The target was a Knr4/Smi1-like domain-containing protein from Bacillales.

Target sequence: MSIELILSSLNKRLGKEKTITIQRENGEIINVTCDWNNPVTDQELKEFSLKTSHILPKDFYAFLKLCNGGKLFSEGMDYFELFNIKEMLNYLNEYDTDINYYKSAYDKSWYMIGYYKGYGDYLFIDSEKVANCEDDYLIYVQVGDIQRLSMNFETWLDRFIVAQGARYWLW

Starting minibinder sequence: SEEFDKLRRELIKVGWVVVLSPEGSSEFFKEAFEELLKELKEEGKINEEEVQFLRRWFKRVIRRREAR

Structure prediction before any mutation:
């Protein structure tokens, strides 16, 4: 499944108003919005590569070329945010000061790509995995717990959309 | 707001301390967090909606501490 097909399918469901009705994990039925940013520019990509040694995996790069982040399943103050590339640069060291509360010495190879505002959870890419051509480079960080996901960004996003914003990887 | 989003992310660090700290009780941390919310609201840094948002989140933090 390509990123282009995943986004096309979601945009078809959202329609022109960018809203859908979903059922949350607790059974609540709500109306949410999904809003995608414009594509990343070549200059923004160049700045990222110049300012960091972090590596954009192929599928995530394809995503950025279509959408430089966005806010997903937004209702009030709750949403999943995928950061734009400038935000990713700005947040590079946000979690490095908390290393004593994480189990992994590899968090220096991680960069933050999004967060689930209502839950206070973060999504990271592990550049070391990407450099080794490994497809299981996603990390999900909840307060008190770190989970390596056994999937790439393309698969994660497709399933996240199918699950209507549920944190299905925690089930 | 952008100020709230920044504060929100800083408060996640407090959540890690609460879940992982070997000392203290859930009641202690609940009382301390409520005092922090009161101060932030009195200083005009958060409104009532934001207080309720942070309370819902902190309940989950406490649940995680109690499950450890």
């Amino acid at each position: 499944m390509s990123i282009e097909l995943i986004l096309s399918s979601l945009n078809k469901r959202l329609g022109k108003e960018k809203t859908i009705t979903i059922q949350r994990e607790n059974g609540e039925i709500i109306n949410v919005t999904c809003d995608w940013n414009n594509p990343v520019t070549d200059q923004e990509l160049k700045e990222f590569s110049l300012k960091t040694s972090h590596i954009l995996p192929k599928d995530f790069y394809a995503f950025l070329k279509l959408c430089n982040g966005g806010k997903l399943f937004s209702e009030g103050m709750d949403y999943f945010e995928l950061f734009n590339i400038k935000e990713m640069l700005n947040y590079l060291n946000e979690y490095d000061t908390d290393i004593n509360y994480y189990k992994s010495a590899y968090d220096k190879s991680w960069y933050m790509i999004g967060y689930y505002k209502g839950y206070g959870d973060y999504l990271f890419i592990d550049s070391e995995k990407v450099a080794n051509c490994e497809d299981d480079y996603l990390i999900y960080v909840q307060v008190g717990d770190i989970q390596r996901l056994s999937m790439n960004f393309e698969t994660w996003l497709d399933r996240f959309i199918v699950a209507q914003g549920a944190r299905y990887w925690l089930w | 707001s952008e100020e709230f989003d920044k504060l929100r992310r800083e408060l996640i660090k407090v959540g890690w301390v609460v879940v992982l700290s070997p000392e203290g009780s859930s009641e202690f941390f609940k009382e301390a967090f409520e005092e922090l919310l009161k101060e932030l609201k009195e200083e005009g840094k958060i409104n009532e909606e934001e207080v309720q948002f942070l309370r819902r989140w902190f309940k989950r933090v406490i649940r995680r501490r109690e499950a450890r």

All structures and binding effects described here were predicted by computation, and none was measured in a laboratory.

The first variant changed D to S at position 5 of the binder, and predicted affinity fell sharply. D5 had formed a salt bridge with the target's K117, whereas with serine the model could not place the binder reliably. A short, neutral side chain cannot pair charges with lysine, which probably explained the loss.

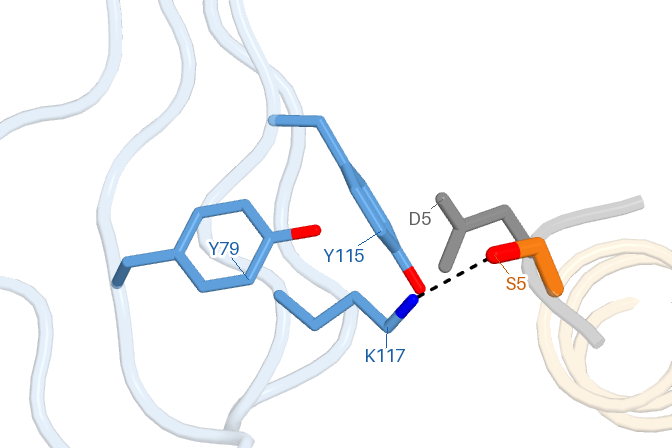
D to S at position 5 near target Y79, Y115 and K117, with the old side chain in gray, the new one in orange and target residues in blue. Dashes in these pictures mark polar contacts in a single prediction; the discussion ignores those that don't recur across predictions.

A variant combining L to W at position 20 with F to M at position 53 underperformed badly in silico. Unlike the leucine, W20 engaged the target, touching Y102 and hydrogen bonding to the G144 backbone. M53 kept the phenylalanine's contacts with target M77, K117 and G118. However, binder W57 lost its hydrogen bond to the backbone of target Y119, so the new contacts may have come at the cost of a well-seated third helix.

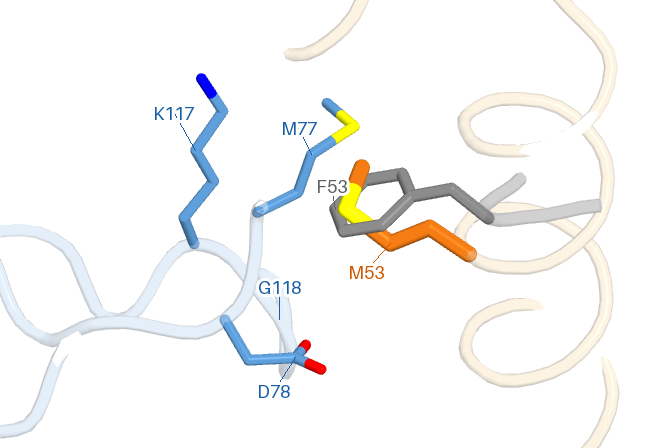
F to M at position 53, with target M77, D78, K117 and G118.

Changing E to L at position 49 and E to D at position 50 made the binder much less likely to bind, by the model. Both glutamates had rested against the target's M77, and the variant had no dependable bound structure. Leucine might seem a natural partner for methionine, but its effect could not be separated from that of shortening residue 50.

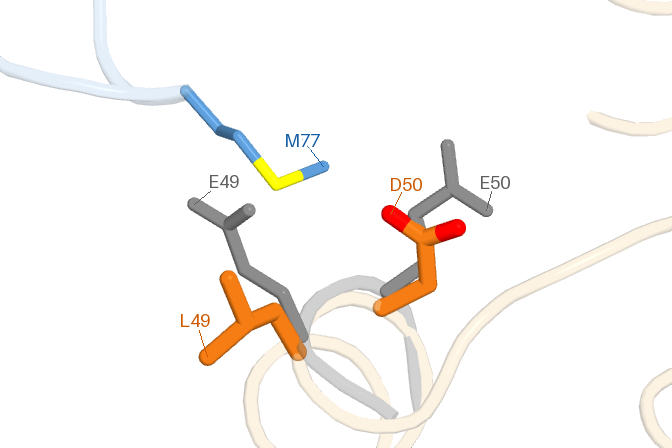
E to L at position 49 and E to D at position 50 beside target M77, overlaid on the earlier pose.

The pairing of R to F at position 8 with F to L at position 53 was predicted to weaken binding greatly. R8 had donated a hydrogen bond to the backbone of target K117, while F53 had covered target M77, K117 and G118. No convincing complex emerged. Both changes altered the binder's hold around K117, and neither could be blamed individually.

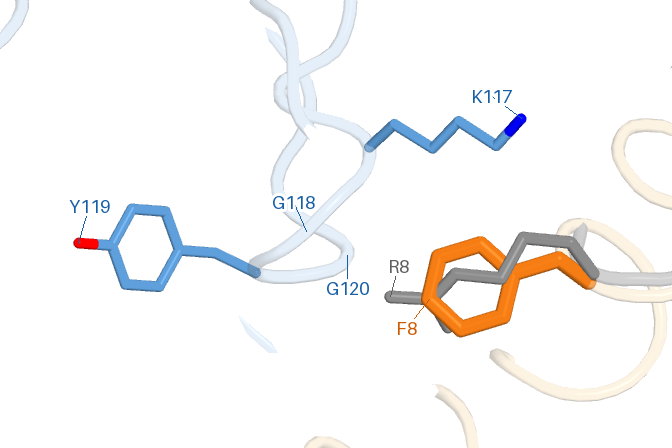
R to F at position 8, overlaid on the earlier pose, with target K117, G118, Y119 and G120.

Predicted affinity dropped steeply with D to E at position 5, R to W at position 8 and W to I at position 57, and the binder's placement became uncertain. Glutamate preserved the charge facing target K117, though at a longer reach. Isoleucine, lacking an indole NH, could not reproduce the hydrogen bond from W57 to the backbone of target Y119, and the arginine that had bonded to the K117 backbone was also gone.

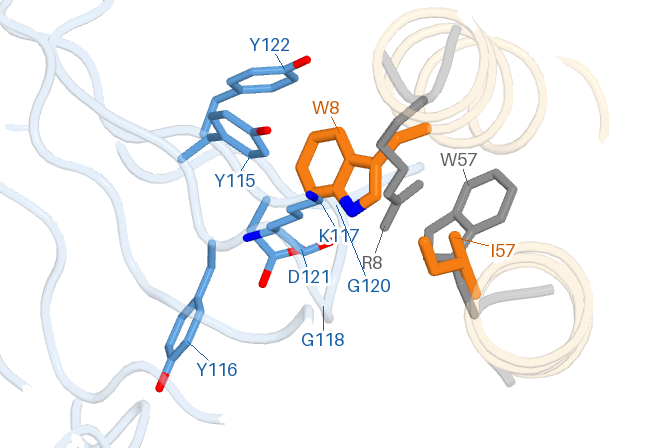
R to W at position 8 and W to I at position 57, overlaid on the earlier pose, with target residues including Y115, K117, G118 and Y122.

On its own, I to E at position 12 underperformed the working design by a wide margin in silico. I12, on the first helix, had lain against target G120 and Y122, and the glutamate variant found no reliable binding mode. Burying a carboxylate against a glycine and an aromatic ring would probably cost hydration with little in return.

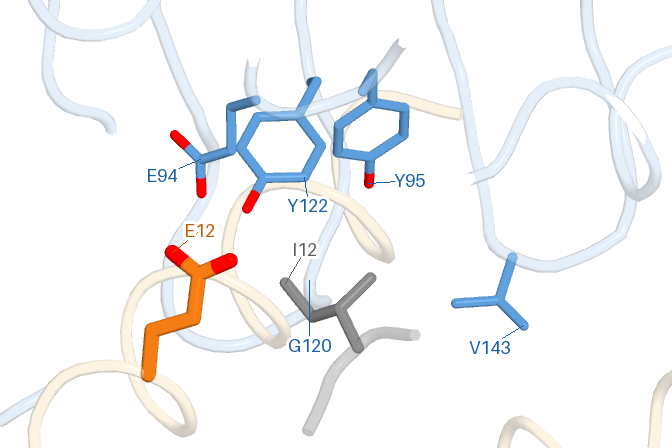
I to E at position 12, overlaid on the earlier pose, with target E94, Y95, G120, Y122 and V143.

With R to N at position 60, the model judged binding far less likely. The arginine, on the third helix, had lain along target Y119 and hydrogen bonded to the G118 backbone. Asparagine only grazed Y119, apparently too short to span the gap. A new salt bridge between binder R56 and target D78 did not compensate.

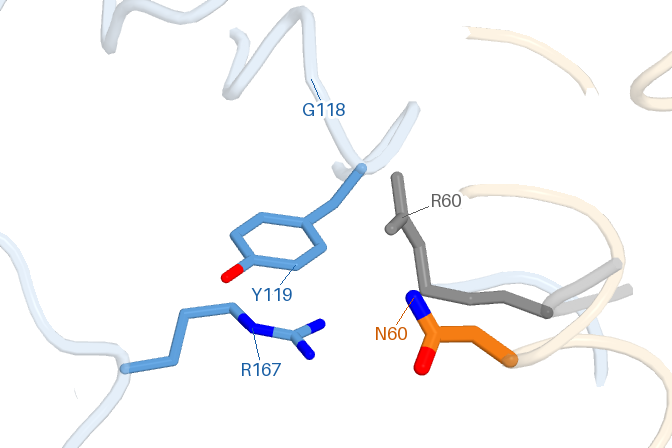
R to N at position 60, with target G118, Y119 and R167.

At the same site, R to Y at position 60 was predicted to strengthen binding. Tyrosine gave up the bond to target G118 but stayed against Y119, reached R167, and hydrogen bonded to both Q142 and R167. Its ring and hydroxyl plausibly suited this partly aromatic, partly polar surface, and it removed a positive charge near R167. Binder L20 also came to touch target G144. This variant became the working design.

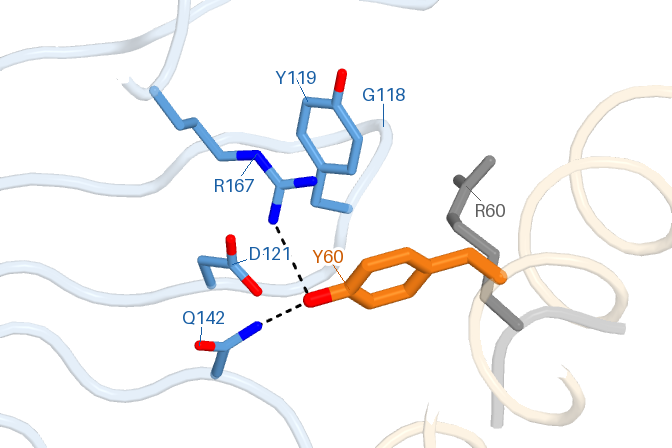
R to Y at position 60, with target G118, Y119, D121, Q142 and R167.

Next came E to V at position 50 with Y to N at position 60, and predicted affinity fell a long way. E50 had touched target M77 and Y60 had spanned Y119, Q142 and R167, but the variant could not be docked with any certainty. Asparagine had already fared poorly at position 60, so little could be learned about the valine.

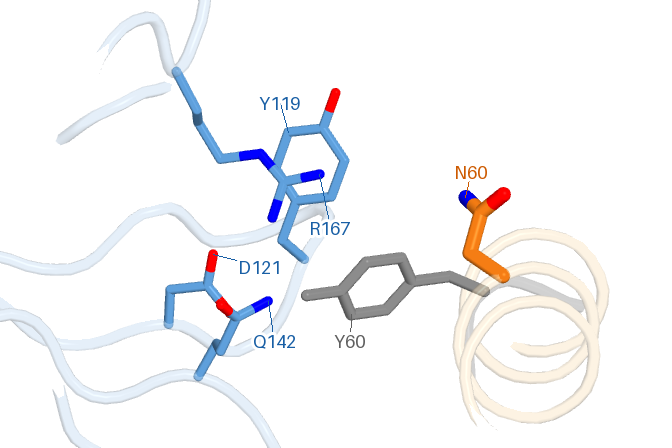
Y to N at position 60, overlaid on the earlier pose, with target Y119, D121, Q142 and R167.

The variant with I to F at position 12, L to F at position 20 and Y to R at position 60 strongly underperformed in silico. F12 kept target Y122 but exchanged Y115 and G120 for V141, Q142 and V143, while F20 lost Y102. Binder W16 and V19 lost target V141 and V143, respectively, suggesting that the ring at position 12 crowded them. The restored arginine bonded to the backbone of target G118 and Y119 but surrendered the tyrosine's links to Q142 and R167.

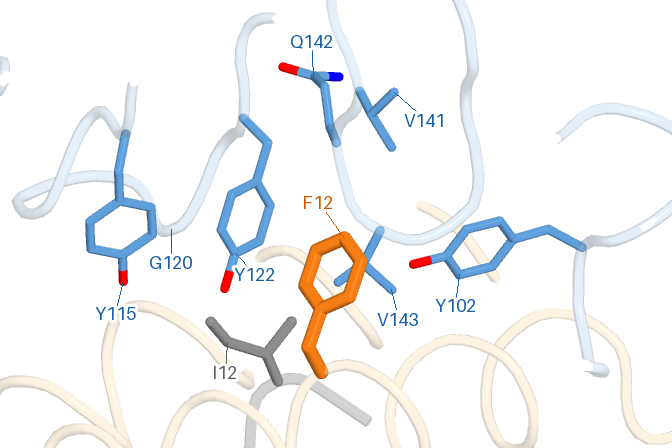
I to F at position 12, with target Y102, Y115, G120, Y122 and V141 to V143.

Together, L to W at position 20 and R to L at position 64 were predicted to weaken binding severely, leaving no trustworthy complex. L20 had touched target Y102 and G144. R64 had lain against target Q142 and hydrogen bonded to the V143 backbone, which a leucine side chain cannot do. That loss or the tryptophan's bulk could have been responsible.

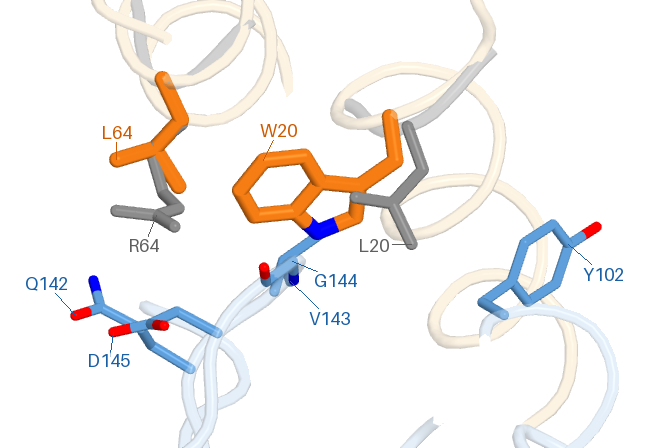
R to L at position 64 and L to W at position 20, overlaid on the earlier pose, with target Y102 and Q142 to D145.

Introducing G to A at position 15 and S to N at position 21 raised predicted affinity. Glycine had scarcely reached target V143, whereas alanine's methyl group settled against it. Alanine also tends to stabilize helices. Loop residue 21 made no lasting contact in either form, so alanine was the likelier contributor, though it was not tested alone. Binder R8 gained a hydrogen bond to target Y115, and binder R9 gained contact with Y95 and a salt bridge to D98. Both changes entered the working design.

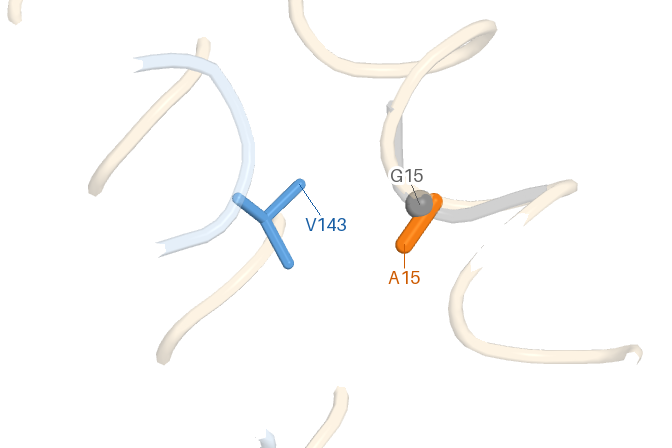
G to A at position 15, with target V143.

By the model, binding became much less likely after R to M at position 9, R to V at position 64 and R to S at position 68. R9 had formed salt bridges with target E94 and D98, R64 had held Q142 and the V143 backbone, and R68 had merely brushed G144. The variant had no well-defined position on the target, plausibly because neutral replacements could not supply the polar interactions of R9 and R64.

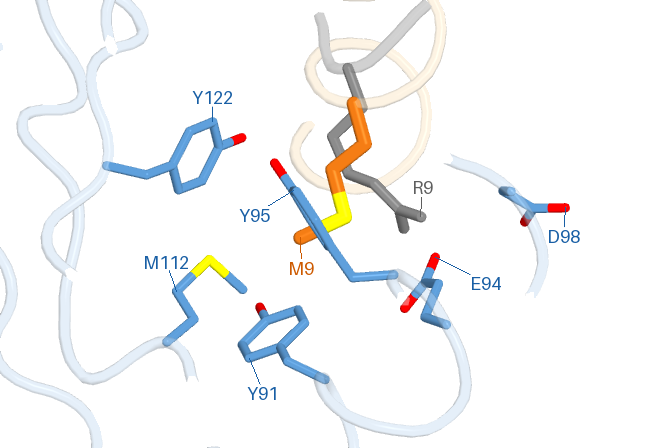
R to M at position 9, with target residues including Y91, E94, Y95 and D98.

The single change of W to L at position 57 caused a large fall in predicted affinity. Leucine still touched target Y119 but could not hydrogen bond to its backbone. The effects reached the first helix, where binder R8 lost its bond to the target's K117 backbone and binder I12 lost Y122. Nonpolar contact alone therefore seemed insufficient in place of the indole.

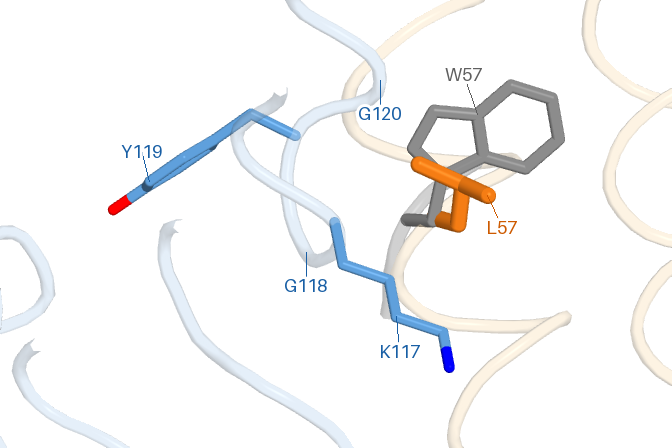
W to L at position 57, with target K117, G118, Y119 and G120.

A variant carrying D to S at position 5 and Y to K at position 60 underperformed in silico. Serine lost the salt bridge to target K117 and made no persistent contact. In the working design, Y60 by now touched only target Y119, and lysine kept that contact while adding a hydrogen bond to the G118 backbone. The decline was milder than with the serine change in the starting design, perhaps because the improved interface tolerated it better.

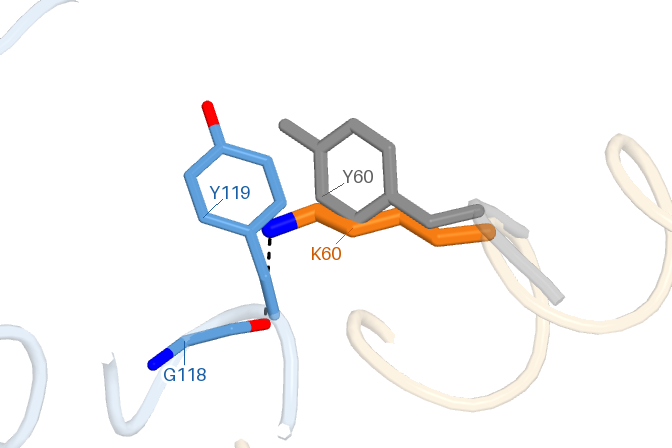
Y to K at position 60, with target G118 and Y119.

The combination of R to F at position 8, V to P at position 17 and R to A at position 63 outperformed the working design in silico. F8 replaced hydrogen bonds to target Y115 and the K117 backbone with close contact against K117 and G120, where a flat ring could cover the lysine's aliphatic stem and the exposed glycine. Residues 17 and 63 had no sustained target contact before or after, although indirect effects remained possible. Binder R9 and K13 moved from target D98 toward Y91 and E94, respectively, and binder E10 came close to the like-charged E94. All three changes were carried forward. The earlier setback with F8 may thus have reflected its leucine partner at position 53 or the different background.

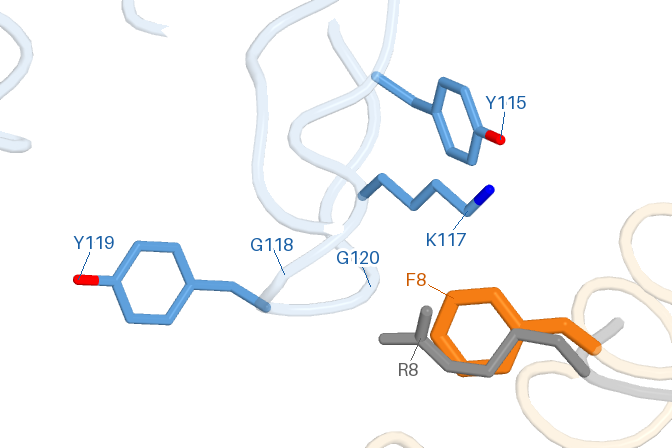
R to F at position 8, with target Y115, K117, G118, Y119 and G120.

Changing D to Q at position 5 was predicted to weaken binding substantially. The salt bridge to target K117 disappeared and the binder adopted a different pose, with Q5 touching target G27 and hydrogen bonding to the backbone of E25 and N26. This suggested that the aspartate's charge helped to select the original site.

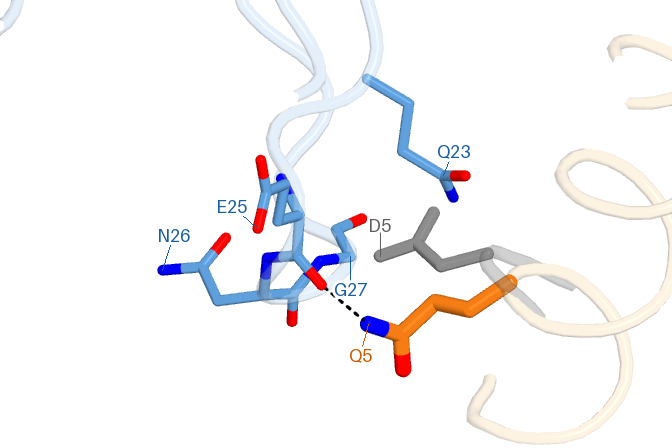
D to Q at position 5, with the old binder overlaid on the new pose, near target Q23, E25, N26 and G27.

With F to Y at position 4, E to Q at position 49 and R to K at position 68, predicted affinity fell steeply and the model settled on no clear complex. F4 and E49 had both touched target M77, while R68 had only skimmed G144. All three changes were conservative, and the contacts did not explain so large a loss.

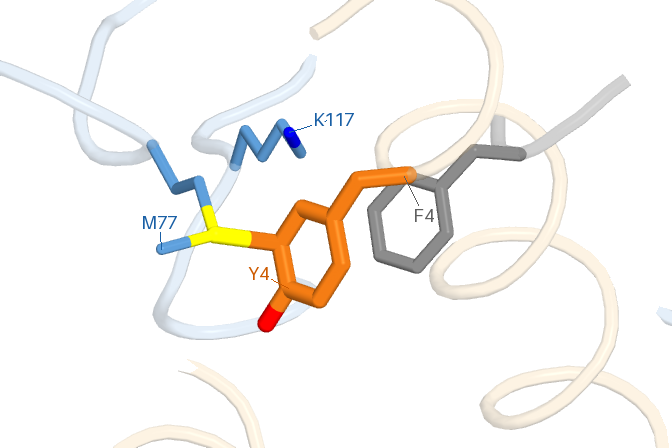
F to Y at position 4, with target M77 and K117.

The best design overall carried F8, A15, P17, N21, Y60 and A63. It far outperformed the starting design in silico, and its interface was predicted with confidence.

Final sequence: SEEFDKLFRELIKVAWPVVLNPEGSSEFFKEAFEELLKELKEEGKINEEEVQFLRRWFKYVIARREAR

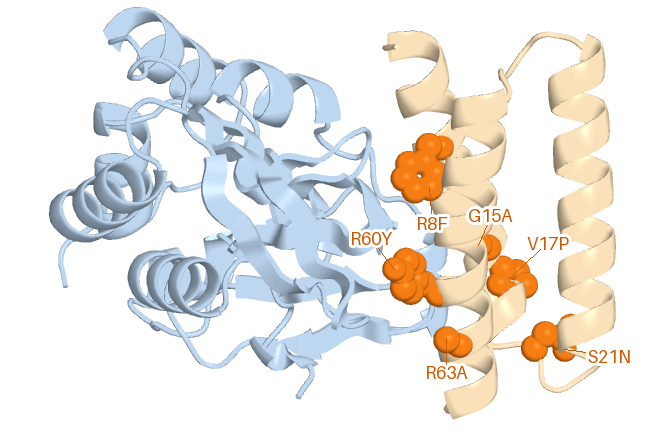
The final complex, with the target in pale blue, the binder in pale orange and side chains that differ from the start as orange spheres.

For this target, the predictions favored a binder whose first and third helices covered the stretch from K117 to Y122 and the nearby residues V141 to I146. The clearest preferences, supported by single changes, were an aspartate at binder position 5 to pair with target K117, a nonpolar isoleucine at 12 against G120 and Y122, a tryptophan at 57 to bond with the Y119 backbone, and a tyrosine at 60 to lie against Y119.

Evidence from combined changes also favored binder F8 over target K117 and G120, A15 against V143, F53 beside M77, and arginines at 9 and 64, which in the final model paired with target E94 and D145. Binder W16 was never varied but sat among target Y102, V141, V143, G144 and I146, flanked by binder V19 and L20.

The predictions disfavored neutralizing position 5, placing an acid at 12, replacing the indole at 57 with an aliphatic group, and shortening 60 to asparagine. Less certainly, they argued against large rings at 12 or 20, nonpolar replacements at 9 or 64, and changes to binder F4, E49 and E50 around the target's M77.